Substitutions in a helical minibinder against a folate-pathway pyrophosphokinase

The starting design is an 83-residue minibinder whose three helices sit against a largely helical patch of 2-amino-4-hydroxy-6-hydroxymethyldihydropteridine pyrophosphokinase from Nitrobacteraceae. Every structure and binding outcome described here is computed rather than measured.

Target sequence: MASVLIALGGNIGDVRDTFRRAISNICGMTQAALIARSSDYATAPVGGVPQDDYVNAVIEIETELDPHALLFTLHRIEQKFGRNRVAETRWGPRGLDLDMIAYDDVVIAKPELTLPHPRATERAFVLVPLAEIAPDREIAGMTVADWLKQVRTNDIRKLPGLN

Starting design: SDEEEEISKIFYLLRGYYKYMTPEQVERVEEIARKLFEFMANGLLERGKDEMPPEEYEELEKEYSKLWEEFNKLLEEAEEKKR

Co-folded model of the target and the binder:
Amino acid sequence: MASVLIALGGNIGDVRDTFRRAISNICGMTQAALIARSSDYATAPVGGVPQDDYVNAVIEIETELDPHALLFTLHRIEQKFGRNRVAETRWGPRGLDLDMIAYDDVVIAKPELTLPHPRATERAFVLVPLAEIAPDREIAGMTVADWLKQVRTNDIRKLPGLN
Amino acid sequence: SDEEEEISKIFYLLRGYYKYMTPEQVERVEEIARKLFEFMANGLLERGKDEMPPEEYEELEKEYSKLWEEFNKLLEEAEEKKR
């Protein structure tokens, strides 16, 4: 069994319902136990782009799948939630992004998969939900709580709980 | 090879479906899984957006999406037979 941290993101449609369904799919398809689930957080858009907030969360699961089998499964789930089904020529934004943050203490450096995730420790929208569930977890040499002290978080707000 | 070892772990994920599939469906789902892994292992969708003509990238993205749609349909059909 491996401990895996997975980041969820999206900005189209009912994102929070998408997250709920995606987490159910992740646990069912990977034979995983859900260990922890952060609150959902909204991040305000920057620089005058379209006004939809981006929503983020982080989960911890335990699974027997190795990193590449898990990666394959996460891409499968992204595809289920990612395409506008009306027309292939229409630009449909992705409803769901899934990123593996860490898989135990494994280090991988491949084009399809880099672990720990190379930019997670620079991203408040990952660190804030991650710190809610795993503040003492070490990633890339420092705890999540310590990484969080080094980023700005003023544009991120916790959304009310859903069960 | 390392690639075959990684692909075999993906096929191990699929093993629970095989008894609910025809031999032709098993062959097709494994073929699709290899193609999808090739997209991932080569980083085509991340690199290609900036490194190839927009029309060529769009065709790769369509192929990737269609492969996943067929893959999921095969597995969903197998799940329905399991019930």
């Amino acid at each position: 069994m491996a401990s895996v941290l997975i980041a969820l993101g999206g900005n189209i449609g009912d994102v929070r319902d998408t997250f709920r369904r995606a987490i159910s799919n992740i646990c069912g398809m990977t034979q995983a136990a859900l260990i922890a689930r952060s609150s959902d957080y909204a991040t305000a858009p920057v620089g005058g782009v379209p006004q939809d907030d981006y929503v983020n969360a982080v989960i911890e699961i335990e699974t027997e799948l190795d990193p590449h089998a898990l990666l394959f499964t996460l891409h499968r789930i992204e595809q289920k939630f990612g395409r506008n089904r009306v027309a292939e020529t229409r630009w449909g934004p992705r409803g769901l992004d899934l990123d593996m943050i860490a898989y135990d203490d494994v280090v991988i450096a491949k084009p399809e998969l880099t672990l720990p995730h190379p930019r997670a420790t620079e991203r408040a929208f990952v660190l804030v939900p991650l710190a809610e569930i795993a503040p003492d977890r070490e990633i890339a040499g420092m705890t999540v709580a310590d990484w969080l002290k080094q980023v700005r978080t003023n544009d991120i707000r916790k959304l009310p709980g859903l069960n | 090879s390392d690639e075959e070892e990684e692909i075999s772990k993906i096929f191990y994920l699929l093993r629970g479906y095989y008894k609910y599939m025809t031999p032709e469906q098993v062959e097709r789902v494994e073929e699709i899984a290899r193609k999808l892994f090739e997209f991932m292992a080569n980083g085509l969708l991340e690199r290609g957006k900036d490194e190839m003509p927009p029309e060529e990238y769009e065709e790769l993205e369509k192929e990737y999406s269609k492969l996943w749609e067929e893959f999921n349909k095969l597995l969903e059909e197998a799940e329905e037979k399991k019930r």

The binder's Ile10, Leu36, Met40, Trp68 and Phe71 gather around target Phe72, and Trp68 also lies against target His75, Arg76 and Gln79. Binder Glu6 and Lys9 form salt bridges with target Lys110 and Asp66, respectively. Each step applies substitutions to the best binder so far, called the reference.

Step 1 introduces D2E, K9N and N72I, and predicted affinity decreases sharply. No reliable binding pose emerges. In the reference, binder Lys9 pairs with target Asp66, binder Asn72 hydrogen-bonds to target Arg76, and binder Asp2 has no lasting contact. Asparagine lacks lysine's charge and isoleucine's side chain cannot hydrogen-bond, so weakened polar anchoring is a plausible cause.

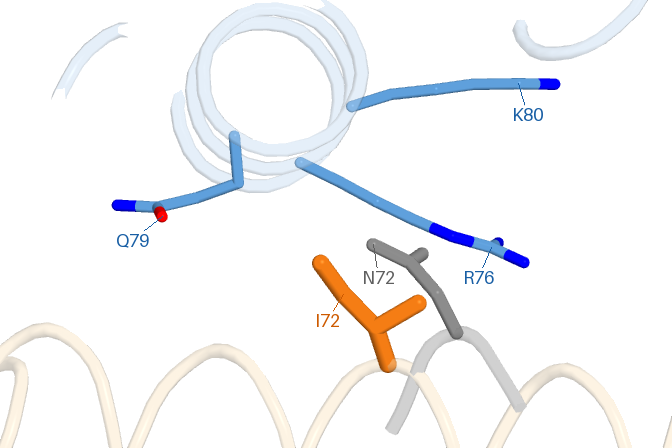
N72I near target Arg76, Gln79 and Lys80, with the old side chain gray, the new one orange and target residues blue. Throughout, dashed lines are the polar contacts of just the one model drawn; the discussion ignores those that don't recur across predictions.

Step 2 tries A33V, F37A and F71H; modelled binding drops steeply, leaving the placement uncertain. Binder Phe37 rests on target His68, while binder Phe71 and, marginally, Ala33 meet target Phe72. Removing one ring and making the other polar probably erodes the nonpolar contact surface.

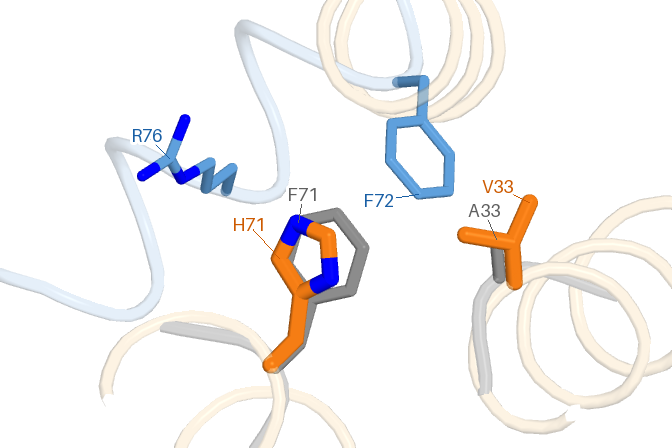
F71H and A33V near target Phe72 and Arg76, overlaid on the earlier pose.

With I10K, F37M and F71G in step 3, the binder is predicted to underperform the reference by far. No dependable complex forms. Binder Ile10 and Phe71 both cover target Phe72, a poor environment for a charged lysine. Glycine removes a side chain and tends to destabilize helices, while methionine replaces the ring against target His68.

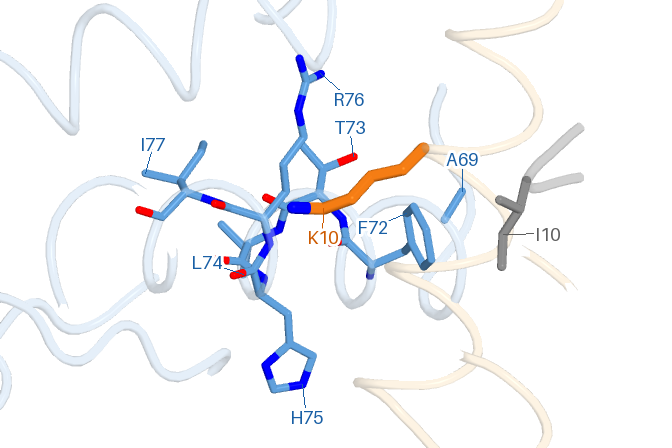
I10K near target Ala69, Phe72, Thr73 and Arg76, overlaid on the earlier pose.

Step 4 places A33T, E61Y and W68Y in the binder, likely making it a much poorer binder than the reference. Its pose is unresolved. Binder Ala33 only grazes target Phe72, as Glu61 does target Arg83 and Trp91. The smaller tyrosine may fail to reproduce Trp68's broad coverage of the target helix, although its effect is not isolated.

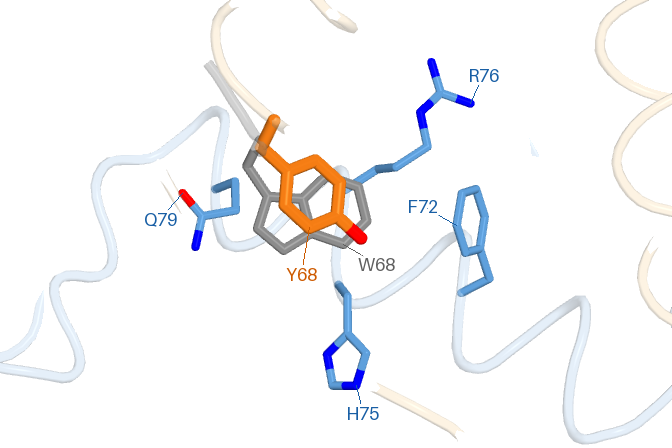
W68Y with target Phe72, His75, Arg76 and Gln79.

In step 5, the predicted effect of E6Y, I10L and N72D on binding is detrimental. Binder Tyr6 contacts target His68 and Phe72 but gives up the salt bridge to Lys110. Binder Leu10 stays on target Phe72, and Asp72 turns the hydrogen bond with target Arg76 into a salt bridge. The pose shifts: binder Glu5 pairs with target Lys110, but Asp2 approaches the like-charged target Glu112. Binder Leu13 and Met40 lose target Ala69 and Phe72, respectively, which may outweigh the gains.

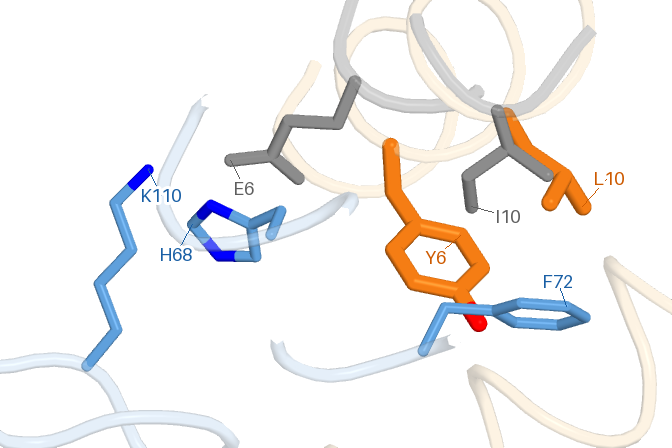
E6Y and I10L with target His68, Phe72 and Lys110.

As a result of E6H, I10A and L36Y in step 6, computed affinity decreases. Binder His6 hydrogen-bonds to target His68 but has no link to Lys110. Binder Ala10 and Tyr36 both remain on target Phe72, and Tyr36 adds a hydrogen bond to target His75. The Leu13 and Met40 contacts lost in step 5 disappear again, as does binder Ser65's hydrogen bond to target Gln79. The new bonds apparently do not compensate.

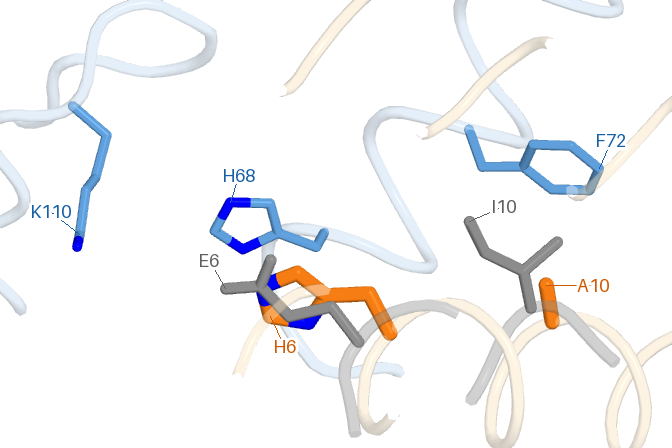
E6H and I10A with target His68, Phe72 and Lys110.

Step 7 tries R47H, E59A and K66E; binding to the target rises, per model. None of these binder positions, one in a loop and two in helix 3, touches the target consistently before or after, so contacts do not explain the gain. All three substitutions carry forward into the new reference.

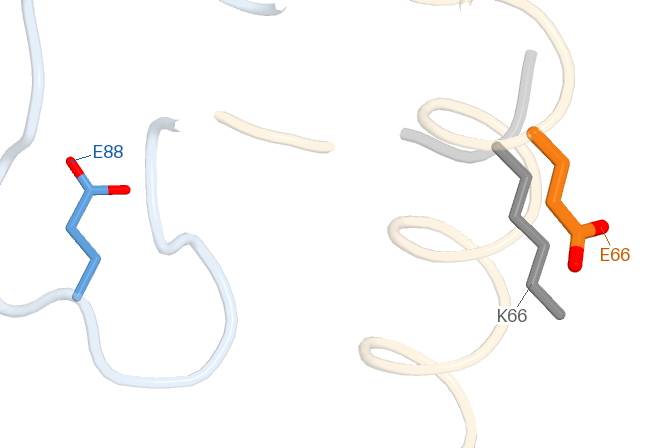
K66E with target Glu88.

With K9N, E30K and N72I in step 8, the binder is expected to fall far short of the reference. It finds no reliable pose. Binder Glu30 lies off the interface, and the other substitutions repeat those of step 1, again pointing to the polar links with target Asp66 and Arg76 without separating them.

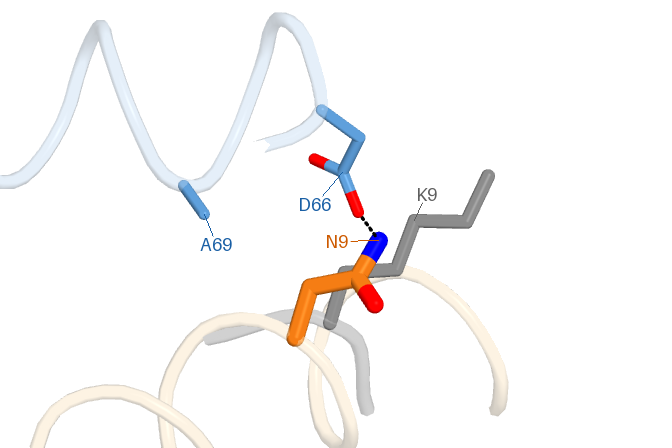
K9N with target Asp66 and Ala69.

Step 9 combines F37V, L45M and E58D, likely giving a poorer binder than the reference. Binder Phe37, which in this reference reaches target His68 and Glu112, becomes a valine that meets Phe72 instead, and binder Ala33 loses its own contact with Phe72. Positions 45 and 58 stay clear of the target, making the lost ring the likeliest explanation.

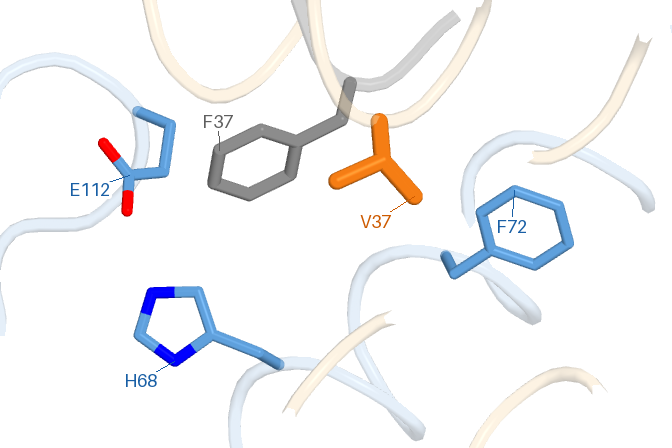
F37V with target His68, Phe72 and Glu112.

In step 10, the modelled effect of K9H, L36I and F37S is strongly detrimental. No credible complex is obtained. Histidine is shorter than lysine and mostly uncharged, a weaker partner for target Asp66. Isoleucine reshapes the side chain facing target Phe72, and serine removes the ring spanning target His68 and Glu112. Any of these could contribute.

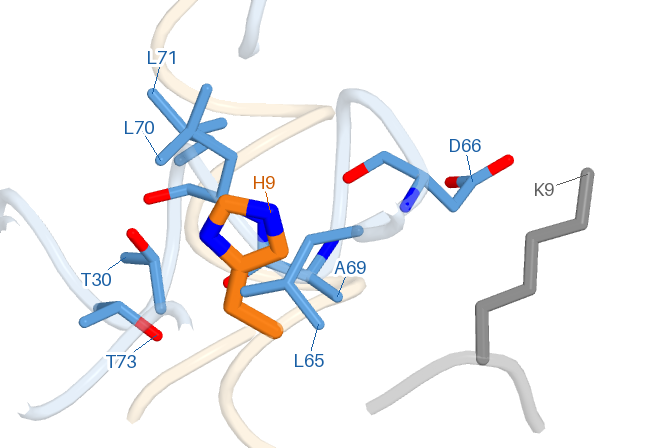
K9H near target Leu65, Asp66 and Ala69, overlaid on the earlier pose.

As a result of F37A, E61W and N72Q in step 11, predicted affinity decreases greatly, and the placement becomes uncertain. The binder again loses its Phe37 ring, and a bulky tryptophan replaces the glutamate lying against target Arg85. Glutamine can still hydrogen-bond, but its extra length may not suit target Arg76.

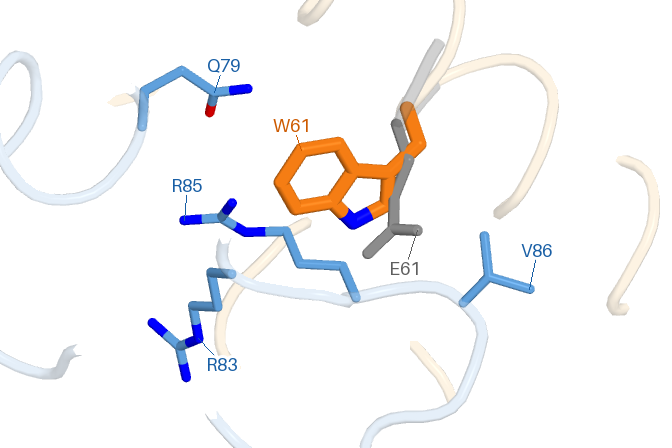
E61W near target Gln79, Arg83 and Arg85, overlaid on the earlier pose.

Step 12 tries E6Q, K9R and W68F; computed binding drops steeply, with no trustworthy pose. Glutamine cannot keep binder Glu6's salt bridge to target Lys110, arginine changes the shape of the charge facing target Asp66, and phenylalanine covers less surface than Trp68. Even these conservative substitutions appear poorly tolerated in combination.

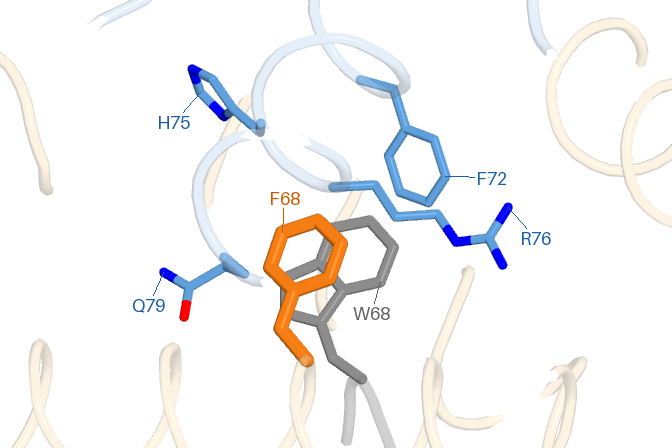
W68F with target Phe72, His75, Arg76 and Gln79.

With K9N, S65N and N72K in step 13, the binder is predicted to underperform the reference badly. Its position on the target is undetermined. The substitutions alter the binder's polar links to target Asp66, Gln79 and Arg76, respectively, and the new lysine could repel that arginine.

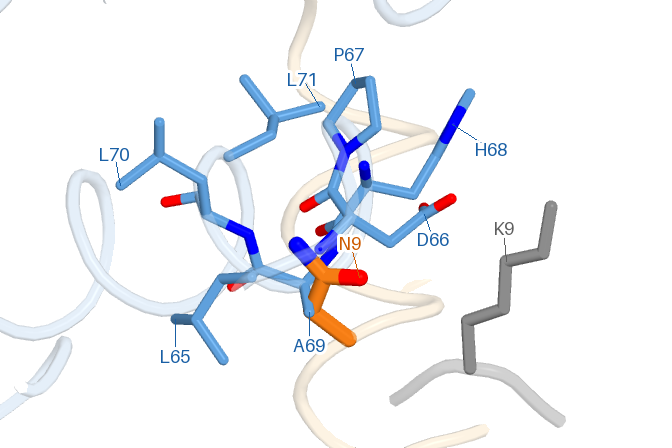
K9N near target Leu65, Asp66, His68 and Ala69, overlaid on the earlier pose.

Step 14 brings L13V, A41I and W68M, likely yielding a far poorer binder than the reference. No convincing pose results. Valine shortens the binder's reach toward target Leu65 and Ala69, and methionine lacks tryptophan's broad, flat face, so reduced packing is a reasonable inference. Isoleucine adds bulk where binder Ala41 just brushes target Pro111 and Glu112.

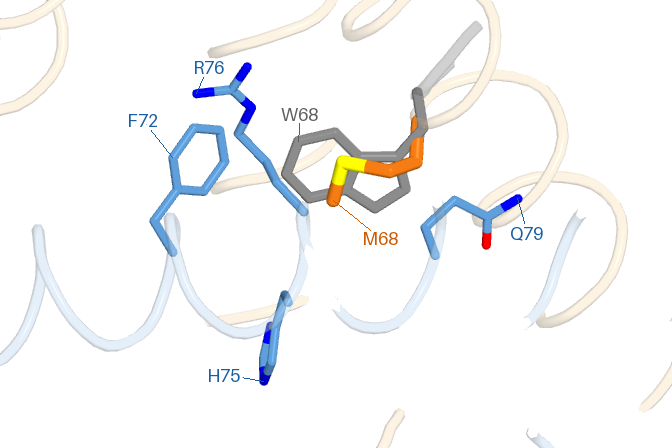
W68M with target Phe72, His75, Arg76 and Gln79.

In step 15, the predicted effect of D2E, E6N and F71L on binding is favorable. Binder Asp2 only skims target Lys110, whereas the longer Glu2 forms a salt bridge with it. Binder Asn6 stays against target His68, giving up Glu6's hydrogen bond there and its bridge to Lys110, but also its unfavorable proximity to target Asp66. Binder Leu71 keeps target Phe72 and releases Arg76. Elsewhere, binder Leu14 gains contact with target Phe72, and Lys62 and Ser65 with target Trp91. Relocating the salt bridge while relieving repulsion may explain the gain, though no substitution is tested alone. All three enter the new reference.

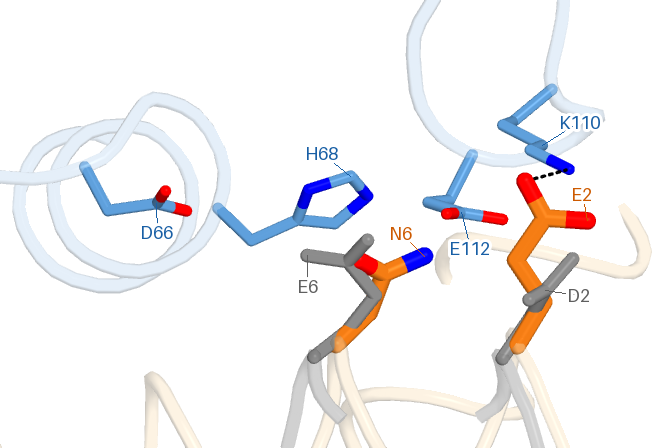
E6N and D2E with target Asp66, His68, Lys110 and Glu112.

As a result of N6L, L13K and L14I in step 16, expected affinity decreases sharply, and no dependable pose remains. Lysine brings charge to the nonpolar site formed by target Leu65 and Ala69, a probable liability. The other substitutions reshape the side chains against target His68 and Phe72.

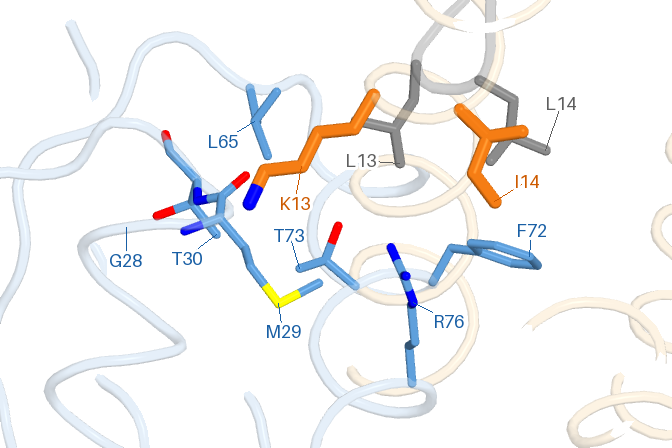
L13K and L14I near target Leu65, Phe72 and Thr73, overlaid on the earlier pose.

Step 17 tries K9N, A41I and W68L; binding drops, per model. Binder Asn9 holds target Asp66 with a hydrogen bond in place of the salt bridge, and Ile41 remains peripheral. Binder Leu68 retains target His75, Arg76 and Gln79 but misses Phe72. Binder Tyr64 gains a hydrogen bond to target His75, while binder Leu13, Ala33 and Phe37 lose contacts. A pose can therefore survive without Lys9 and Trp68, though apparently with poorer packing.

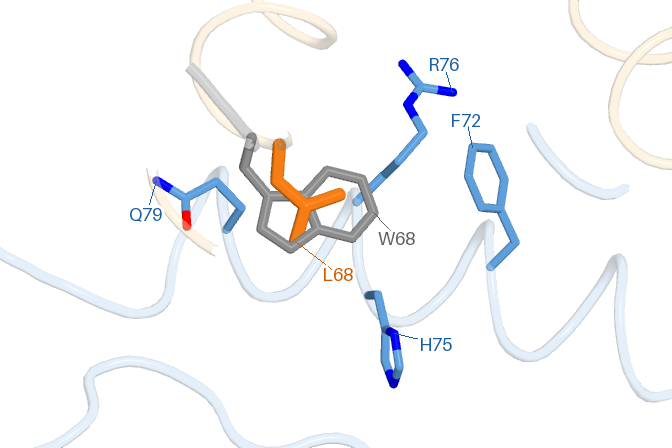
W68L with target Phe72, His75, Arg76 and Gln79.

The best design overall comes from step 15 and carries D2E, E6N, R47H, E59A, K66E and F71L. It is predicted to bind far better than the starting design, and its interface is modelled with confidence.

Final design: SEEEENISKIFYLLRGYYKYMTPEQVERVEEIARKLFEFMANGLLEHGKDEMPPEEYEALEKEYSELWEELNKLLEEAEEKKR

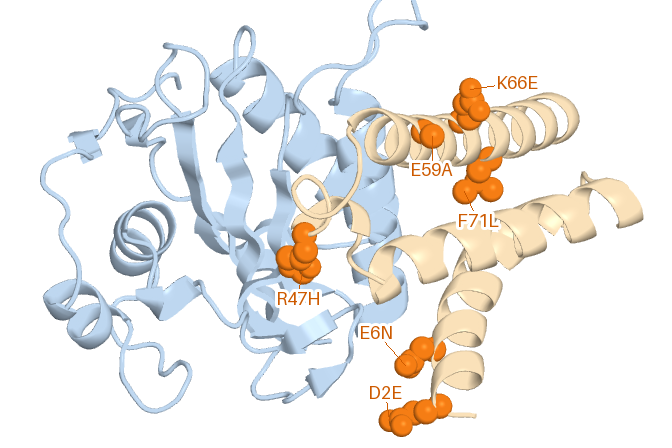
The final complex, with the target pale blue, the binder pale orange and side chains that differ from the start as orange spheres.

The predictions favor a nonpolar enclosure for target Phe72, built from binder Ile10, Leu14, Ala33, Leu36, Met40, Trp68 and Leu71. They favor tryptophan at binder position 68 to span the target helix, phenylalanine at 37 beside target Glu112, and leucine at 13 against target Leu65 and Ala69. Around this core, the preferred polar partners are binder Glu2 for target Lys110, Lys9 for Asp66, a neutral Asn6 for His68, and Asn72 for Arg76. Because the substitutions come in groups, these preferences are inferences. The models disfavor designs that put charge into the nonpolar contacts, shrink binder Phe37 or Trp68, replace Lys9 or Asn72, or gain polar bonds at the expense of existing packing.